# Side-chain recognition between a minibinder and dephospho-CoA kinase

The target was dephospho-CoA kinase from Escherichia coli, the enzyme that completes coenzyme A biosynthesis. Its binding site was largely helical, with adjoining loops, and combined nonpolar patches with polar and charged side chains.

Target sequence: MRYIVALTGGIGSGKSTVANAFADLGINVIDADIIARQVVEPGAPALHAIADHFGANMIAADGTLQRRALRERIFANPEEKNWLNALLHPLIQQETQHQIQQATSPYVLWVVPLLVENSLYKKANRVLVVDVSPETQLKRTMQRDDVTREHVEQILAAQATREARLAVADDVIDNNGAPDAIASDVARLHAHYLQLASQFVSQEKP

Starting minibinder, 65 residues: GLREEEARLVRELENIAYYLIILAFLARDDDLTKREREEFKAILLRYLAILARVRRQIAEVERRM

Predicted starting complex, target first:
């Protein structure tokens, strides 16, 4: 059994910057978005199932999933989302567990969107929150996505509040500054997580 | 019973959680039109509201247990 640190933060918080810093220290990062892509890679049974259900135009000439074509089908008929979710949900779960089992680092960093909102943080041993001010969230998201302030404000209002995220946090990294400003915090937390992971293994061996 | 109701609510929560993971993968913003971004936002907002409701229902069932 592997010690799991779940990483979360609101839109525009810069979770990837933090995740990359842990990866640079040799930690396996288990990313739900990457796994979703992996389960439908060229040749995957799920990709063939999608093509069988929706049509051959779901596969591009290079063998990859035509994401826009699939989006158009599930937006046109919301019940098709239920079919797609029933296919992919167990596959994403299985691949997540497989990557946790295959990990070589003493702990893993688990990155999943909307971790507080979906309550999946309860499956982790430790919760790390990347925290930034609402103004930083607005500025970074507007620049990244080329969307209006109002667009981002609607998302912020619907996501878990900063207070709700901090309430479930075991640890917090402030990422309001430059990308390299988090290095000392990451190093300190890494040392702590190595210690917690070691204690976790000792408690599981009688 | 309350245990069966909690299990159903937890399954609903996880089902929505995984759908939002899939949607995030499909909604990578480097290839979205403006219309698609607004549609994804609307879907996201709807499911966030549903998640909040289901979390409250789970908390209520757990309080009664």
């Amino acid at each position: 059994m592997r010690y799991i640190v779940a990483l979360t933060g609101g839109i525009g918080s810069g979770k990837s910057t933090v995740a990359n810093a842990f990866a640079d220290l040799g930690i396996n990062v288990i990313d739900a978005d990457i796994i979703a892509r992996q389960v439908v890679e060229p040749g995957a049974p799920a990709l063939h199932a999608i093509a069988d259900h929706f049509g051959a135009n779901m596969i591009a000439a290079d063998g990859t999933l035509q994401r826009r074509a699939l989006r158009e089908r599930i937006f046109a008929n919301p019940e098709e989302k239920n079919w797609l979710n029933a296919l992919l949900h167990p596959l994403i779960q299985q691949e997540t567990q497989h990557q946790i089992q295959q990990a070589t680092s003493p702990y893993v960093l688990w990155v999943v969107p909307l971790l507080v909102e979906n309550s999946l943080y309860k499956k982790a041993n430790r919760v790390l929150v990347v925290d930034v001010s609402p103004e930083t969230q607005l500025k970074r998201t507007m620049q990244r996505d080329d969307v209006t302030r109002e667009h981002v404000e609607q998302i912020l209002a619907a996501q878990a509040t900063r207070e709700a995220r901090l309430a479930v946090a075991d640890d917090v990294i402030d990422n309001n500054g430059a990308p390299d400003a988090i290095a000392s915090d990451v190093a300190r937390l890494h040392a702590h997580y190595l210690q917690l992971a070691s204690q976790f293994v000792s408690q599981e061996k009688p | 019973g309350l245990r069966e109701e909690e299990a159903r609510l937890v399954r609903e929560l996880e089902n929505i959680a995984y759908y939002l993971i899939i949607l995030a993968f499909l909604a990578r913003d480097d290839d979205l039109t403006k219309r698609e971004r607004e549609e994804f936002k609307a879907i996201l907002l709807r499911y966030l509201a549903i998640l909040a409701r289901v979390r409250r229902q789970i908390a209520e069932v757990e309080r009664r247990m």

All structures and binding outcomes here were computed rather than measured. The binder met the target mainly through its first two helices, and each variant was made from the running best and compared with it.

## Step 1. p.Phe25Tyr

The p.Phe25Tyr change seemed to do nothing for predicted binding and was not kept. On binder helix 1, either ring lay against target Ala36, Arg37, Val40 and Arg67, with a backbone hydrogen bond to Arg67. Contact with target Leu65 lapsed, but the site apparently accommodated the added hydroxyl.

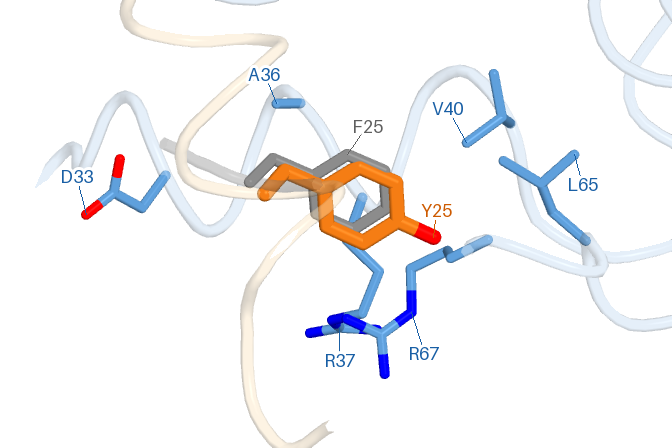
The p.Phe25Tyr edit beside target Arg37 and Arg67, with the old side chain gray, the new one orange and target residues blue. These views use one predicted model apiece and draw its polar contacts as dashes; the discussion ignores those that don't recur across predictions.

## Step 2. p.Leu13Arg, p.Ala17Met and p.Leu51Phe

Carrying p.Leu13Arg, p.Ala17Met and p.Leu51Phe, the binder formed a predicted interaction that matched that of the running best. On helix 1, Arg13 added hydrogen bonds to target Asn118, which leucine had merely rested against, and Met17 kept alanine's partners. On helix 2, Phe51 additionally reached target Leu114. Losses elsewhere, including the salt bridge from binder Glu14 to target Lys123, may have offset these additions. None of the edits was retained.

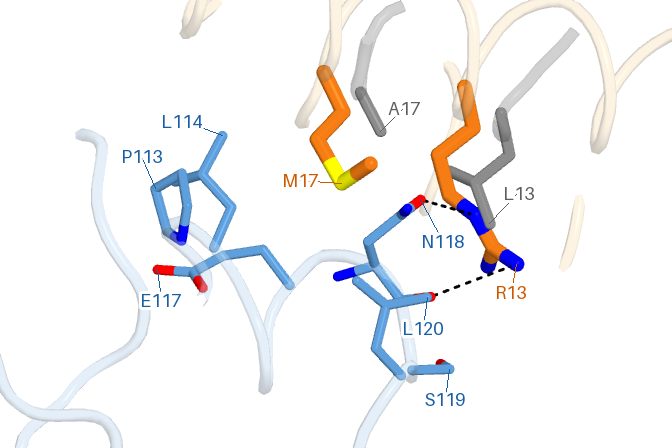
The p.Leu13Arg and p.Ala17Met edits with target Asn118, Ser119 and Leu120.

## Step 3. p.Ile22Thr

Against the target, the p.Ile22Thr variant was predicted to perform worse than the running best and was set aside. Ile22 on binder helix 1 had nestled against target Asn85, Leu88 and Ile92. Threonine only grazed this patch, and the binder shifted. The smaller, more polar side chain probably filled the largely hydrophobic space poorly.

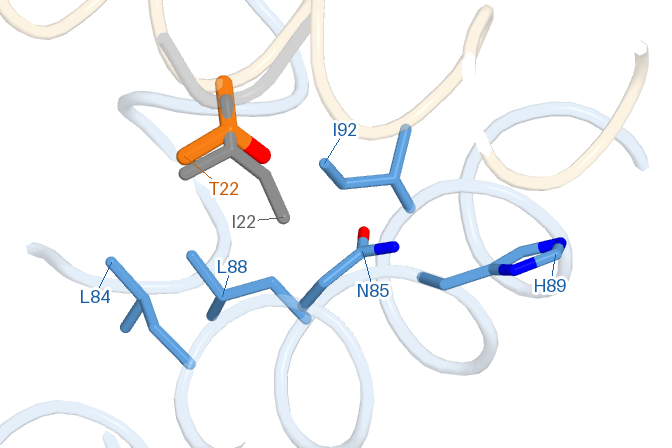
The p.Ile22Thr edit with target Leu84, Leu88 and Ile92.

## Step 4. p.Tyr18Leu

The p.Tyr18Leu edit was a loss for predicted binding, so tyrosine stayed. Leucine at this helix 1 position still met target His89, Ile92 and Gln93, but the binder moved, and its Asn15 lost a backbone hydrogen bond to target Asn85. The broad aromatic ring may have seated the helix in a way leucine could not.

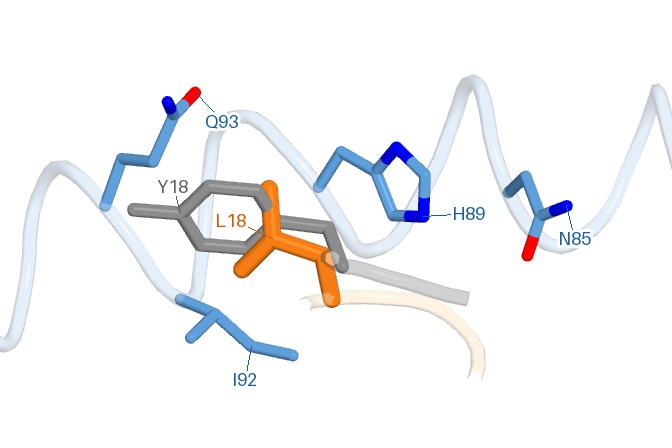
The p.Tyr18Leu edit with target His89, Ile92 and Gln93.

## Step 5. p.Leu13Arg and p.Phe40Leu

Together, p.Leu13Arg and p.Phe40Leu seemed to leave modelled binding unchanged, and the running best stood. Binder Arg13 gained a hydrogen bond to target Ser119. On helix 2, Leu40 kept phenylalanine's contact with target Phe75 but not with Arg71. The two effects could have been negligible or could have cancelled.

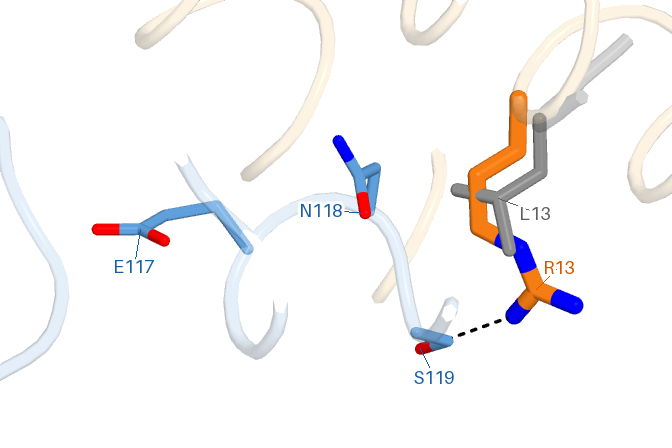
The p.Leu13Arg edit with target Glu117, Asn118 and Ser119.

## Step 6. p.Phe25Tyr, p.Phe40Leu and p.Leu44Arg

With p.Phe25Tyr, p.Phe40Leu and p.Leu44Arg, the binder formed a stronger predicted interaction and became the running best. Its Tyr25 and Leu40 made the contacts seen in steps 1 and 5. Arg44 on helix 2 leaned on target Ile155 as leucine had, plausibly through the nonpolar stem of arginine. Although p.Leu44Arg was the only previously untried edit, it was never tested alone, and the contacts offered no clear reason for the gain.

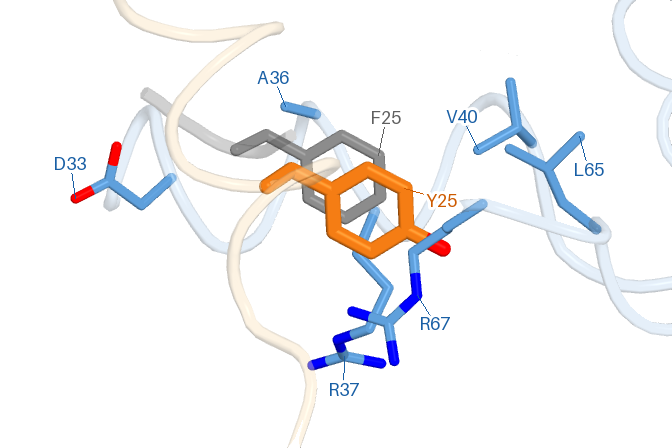
The p.Phe25Tyr edit with target Ala36, Arg37, Val40 and Arg67.

## Step 7. p.Ala27Glu

The p.Ala27Glu variant performed worse than the running best in the predictions and was dropped. Ala27 on binder helix 1 had only brushed target Arg71, and glutamate made similarly marginal contact with target Arg67 and Arg71. No salt bridge formed there, so the carboxylate may have lost some hydration without gaining a partner.

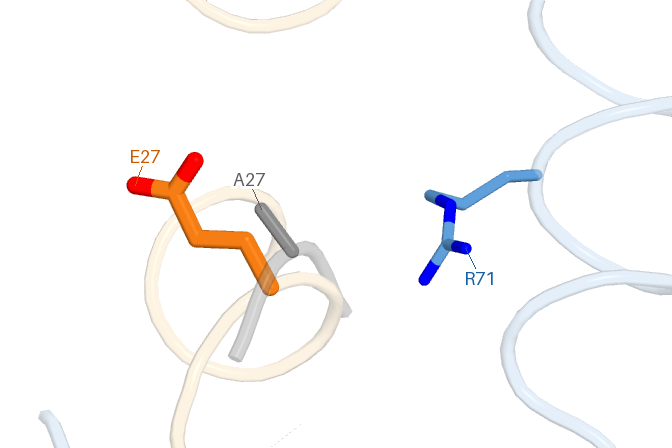
The p.Ala27Glu edit with target Arg71.

## Step 8. p.Ala17Asn, p.Tyr18His and p.Ile21Trp

The combination of p.Ala17Asn, p.Tyr18His and p.Ile21Trp was a large loss for predicted binding and was rejected. On binder helix 1, Ala17 had contacted target Asn118, Tyr18 the patch around target Ile92, and Ile21 target Ala32 and Pro113. The variant could not be placed reliably on the target. Crowding by tryptophan or poorer packing by the polar replacements was plausible, but no single edit could be blamed.

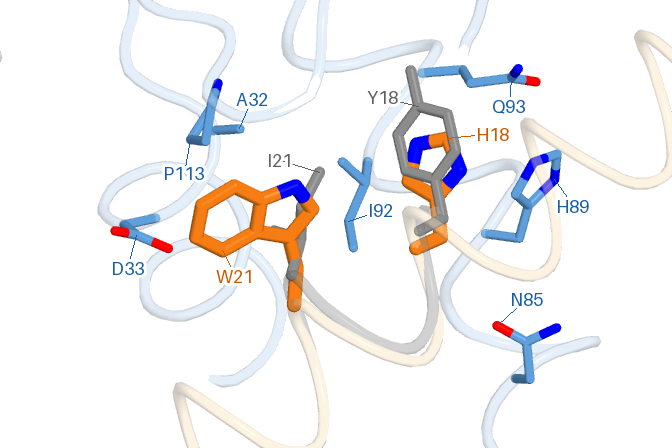
The p.Tyr18His and p.Ile21Trp edits with target Ala32, His89, Ile92 and Pro113.

## Step 9. p.Glu39Val

The p.Glu39Val change appeared to make no difference to computed binding and was not adopted. Both side chains touched target Phe75 from binder helix 2. Valine was more hydrophobic, but the methylene groups of glutamate may already have supplied what this contact required.

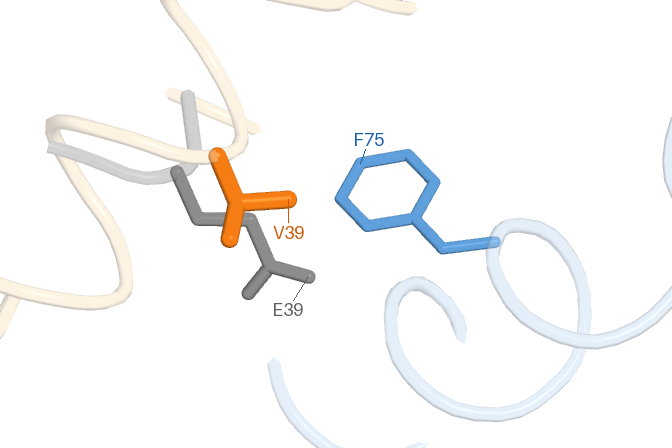
The p.Glu39Val edit with target Phe75.

## Step 10. p.Leu13Arg

Carrying p.Leu13Arg as its only new edit, the binder was predicted to interact more strongly than the running best, which it replaced. Arg13 preserved leucine's packing against target Asn118 and added hydrogen bonds to that residue's backbone and side chain and to target Ser119. A long side chain with several donors probably suited this polar loop. In steps 2 and 5, with other edits and an earlier background, arginine had bonded to only one of these residues, and there had been no net gain.

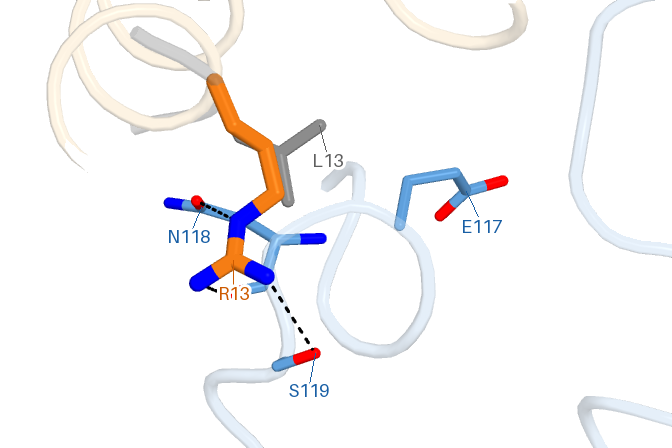
The p.Leu13Arg edit with target Asn118 and Ser119.

## Step 11. p.Asn15Ser, p.Ala17Met and p.Leu51Phe

Against the target, the variant with p.Asn15Ser, p.Ala17Met and p.Leu51Phe was predicted to perform on par with the running best and was not kept. On binder helix 1, Ser15 exchanged a hydrogen bond to target His89 for one to Asn85. Binder Met17 and Phe51 spread further over the target loop around Asn118, while binder Leu20 lost target Leu114. The extra bulk seemed to redistribute packing without improving it.

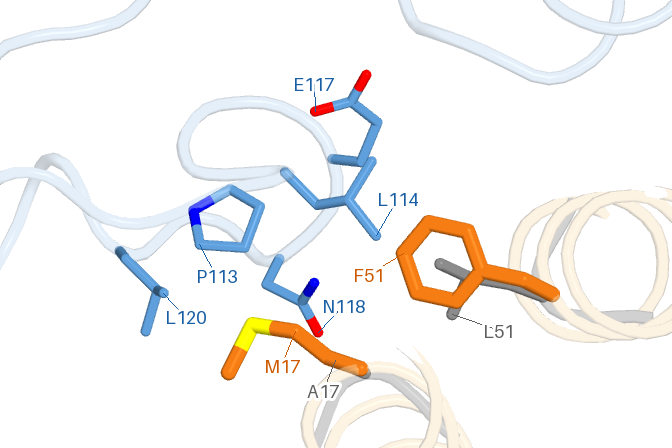
The p.Ala17Met and p.Leu51Phe edits with target Leu114, Asn118 and Leu120.

## Step 12. p.Tyr47Asp

The p.Tyr47Asp edit was binding-neutral in the model and was not carried forward. Tyr47 on binder helix 2 had rested against target Lys81, whereas the shorter aspartate found no consistent partner despite its complementary charge. The ring's contact therefore appeared dispensable.

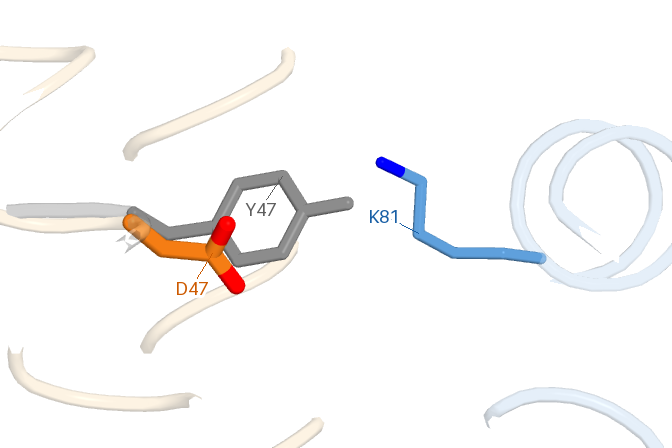
The p.Tyr47Asp edit with target Lys81.

## Step 13. p.Arg55Tyr

The p.Arg55Tyr change seemed to hurt predicted binding slightly, and arginine stayed. Tyrosine on binder helix 2 still touched target Glu117 but lacked arginine's hydrogen bond to its backbone. Binder Arg13 also lost its hydrogen bonds to target Asn118, so a looser hold on this loop may have explained the small decline.

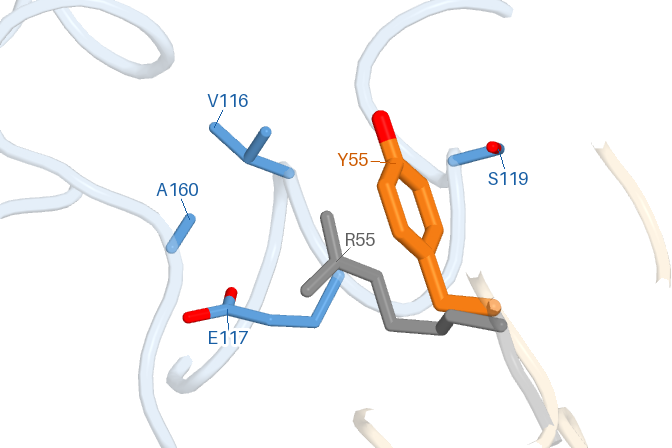
The p.Arg55Tyr edit with target Glu117 and Ala160.

## Step 14. p.Tyr25Glu and p.Ile43Trp

Bearing p.Tyr25Glu and p.Ile43Trp, the binder formed a slightly stronger predicted interaction and became the running best. Its Glu25 gave up the ring's packing against target Val40 and Arg67, kept the backbone hydrogen bond, and formed salt bridges with target Arg37 and Arg67. On helix 2, Trp43 met target Phe75 as isoleucine had. Charge pairing, aromatic packing or both could have contributed, since the edits were not separated.

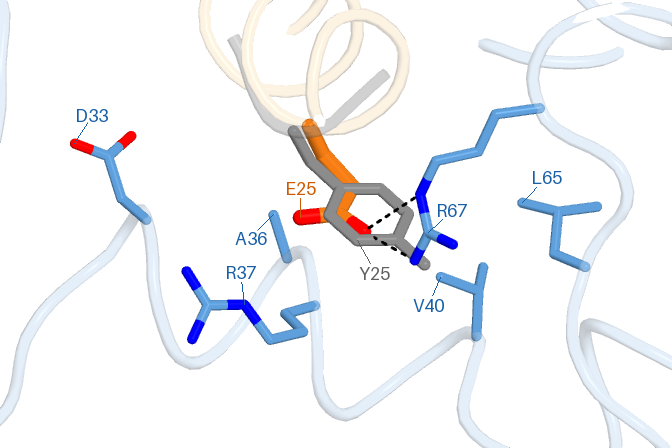
The p.Tyr25Glu edit with target Arg37, Val40 and Arg67.

## Step 15. p.Ile16Thr, p.Ala17Met and p.Leu51Phe

The variant combining p.Ile16Thr, p.Ala17Met and p.Leu51Phe performed on par with the running best in the predictions and was not retained. Position 16 on binder helix 1 had no stable target contact before or after. Binder Met17 added target Leu114 and Leu120, and Phe51 added target Glu117 and Asn118, but binder Leu20 again lost target Leu114. As in step 11, one contact may simply have replaced another.

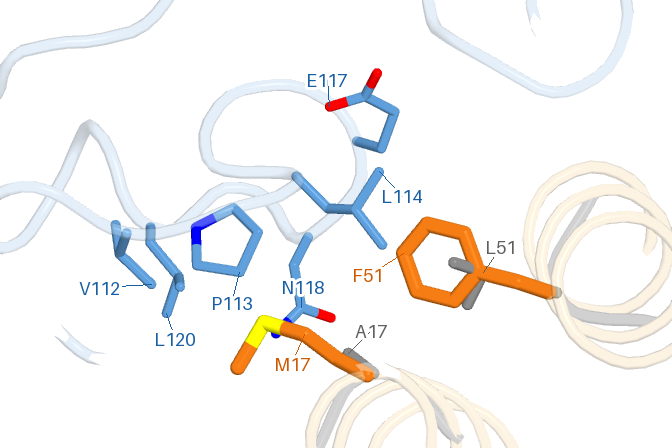
The p.Ala17Met and p.Leu51Phe edits with target Leu114, Glu117, Asn118 and Leu120.

## The final design and the target's preferences

The best design overall came from step 14 and was predicted to bind far better than the start, with a confidently modelled interface. Its net edits were p.Leu13Arg, p.Phe25Glu, p.Phe40Leu, p.Ile43Trp and p.Leu44Arg.

Final sequence: GLREEEARLVRERENIAYYLIILAELARDDDLTKREREELKAWRLRYLAILARVRRQIAEVERRM

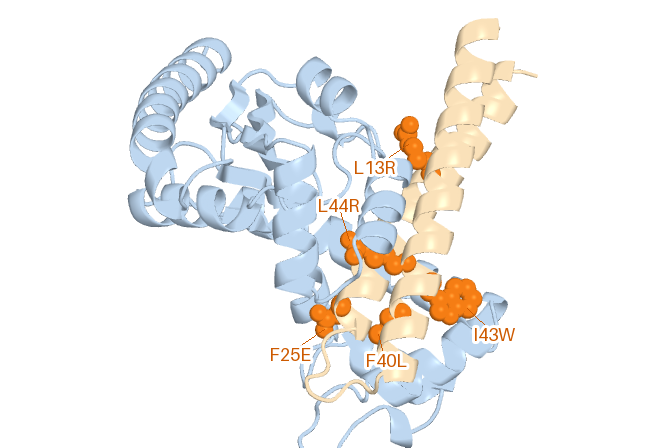
The final complex, with the target pale blue, the binder pale orange and side chains that differ from the start as orange spheres.

The predictions favored a well-fitted core on binder helix 1: aromatic Tyr18 against target His89, Ile92 and Gln93, and hydrophobic Ile22 against target Leu88. Aliphatic Ile21 lay alongside them, although its contribution was never isolated. At binder position 13 they favored arginine, donating hydrogen bonds to the target loop at Asn118 and Ser119.

Binder position 25 accepted either an aromatic ring or a glutamate paired with target Arg37 and Arg67. Nonpolar binder residues Leu23, Leu40 and Trp43 covered target Phe75, while acidic Asp29, Asp31 and Glu36 paired with target Arg68 or Arg71. Binder Glu25, Leu40, Trp43 and Arg44 were favored only as parts of combinations.

The predictions argued against threonine at binder position 22, leucine at 18, glutamate at 27 and, mildly, tyrosine at 55. They most strongly disfavored Asn17, His18 and Trp21 together, and the variants with added bulk at 17 and 51 brought no net benefit. Overall, they favored a binder that preserved its central packing and placed charged groups where they could reach a partner.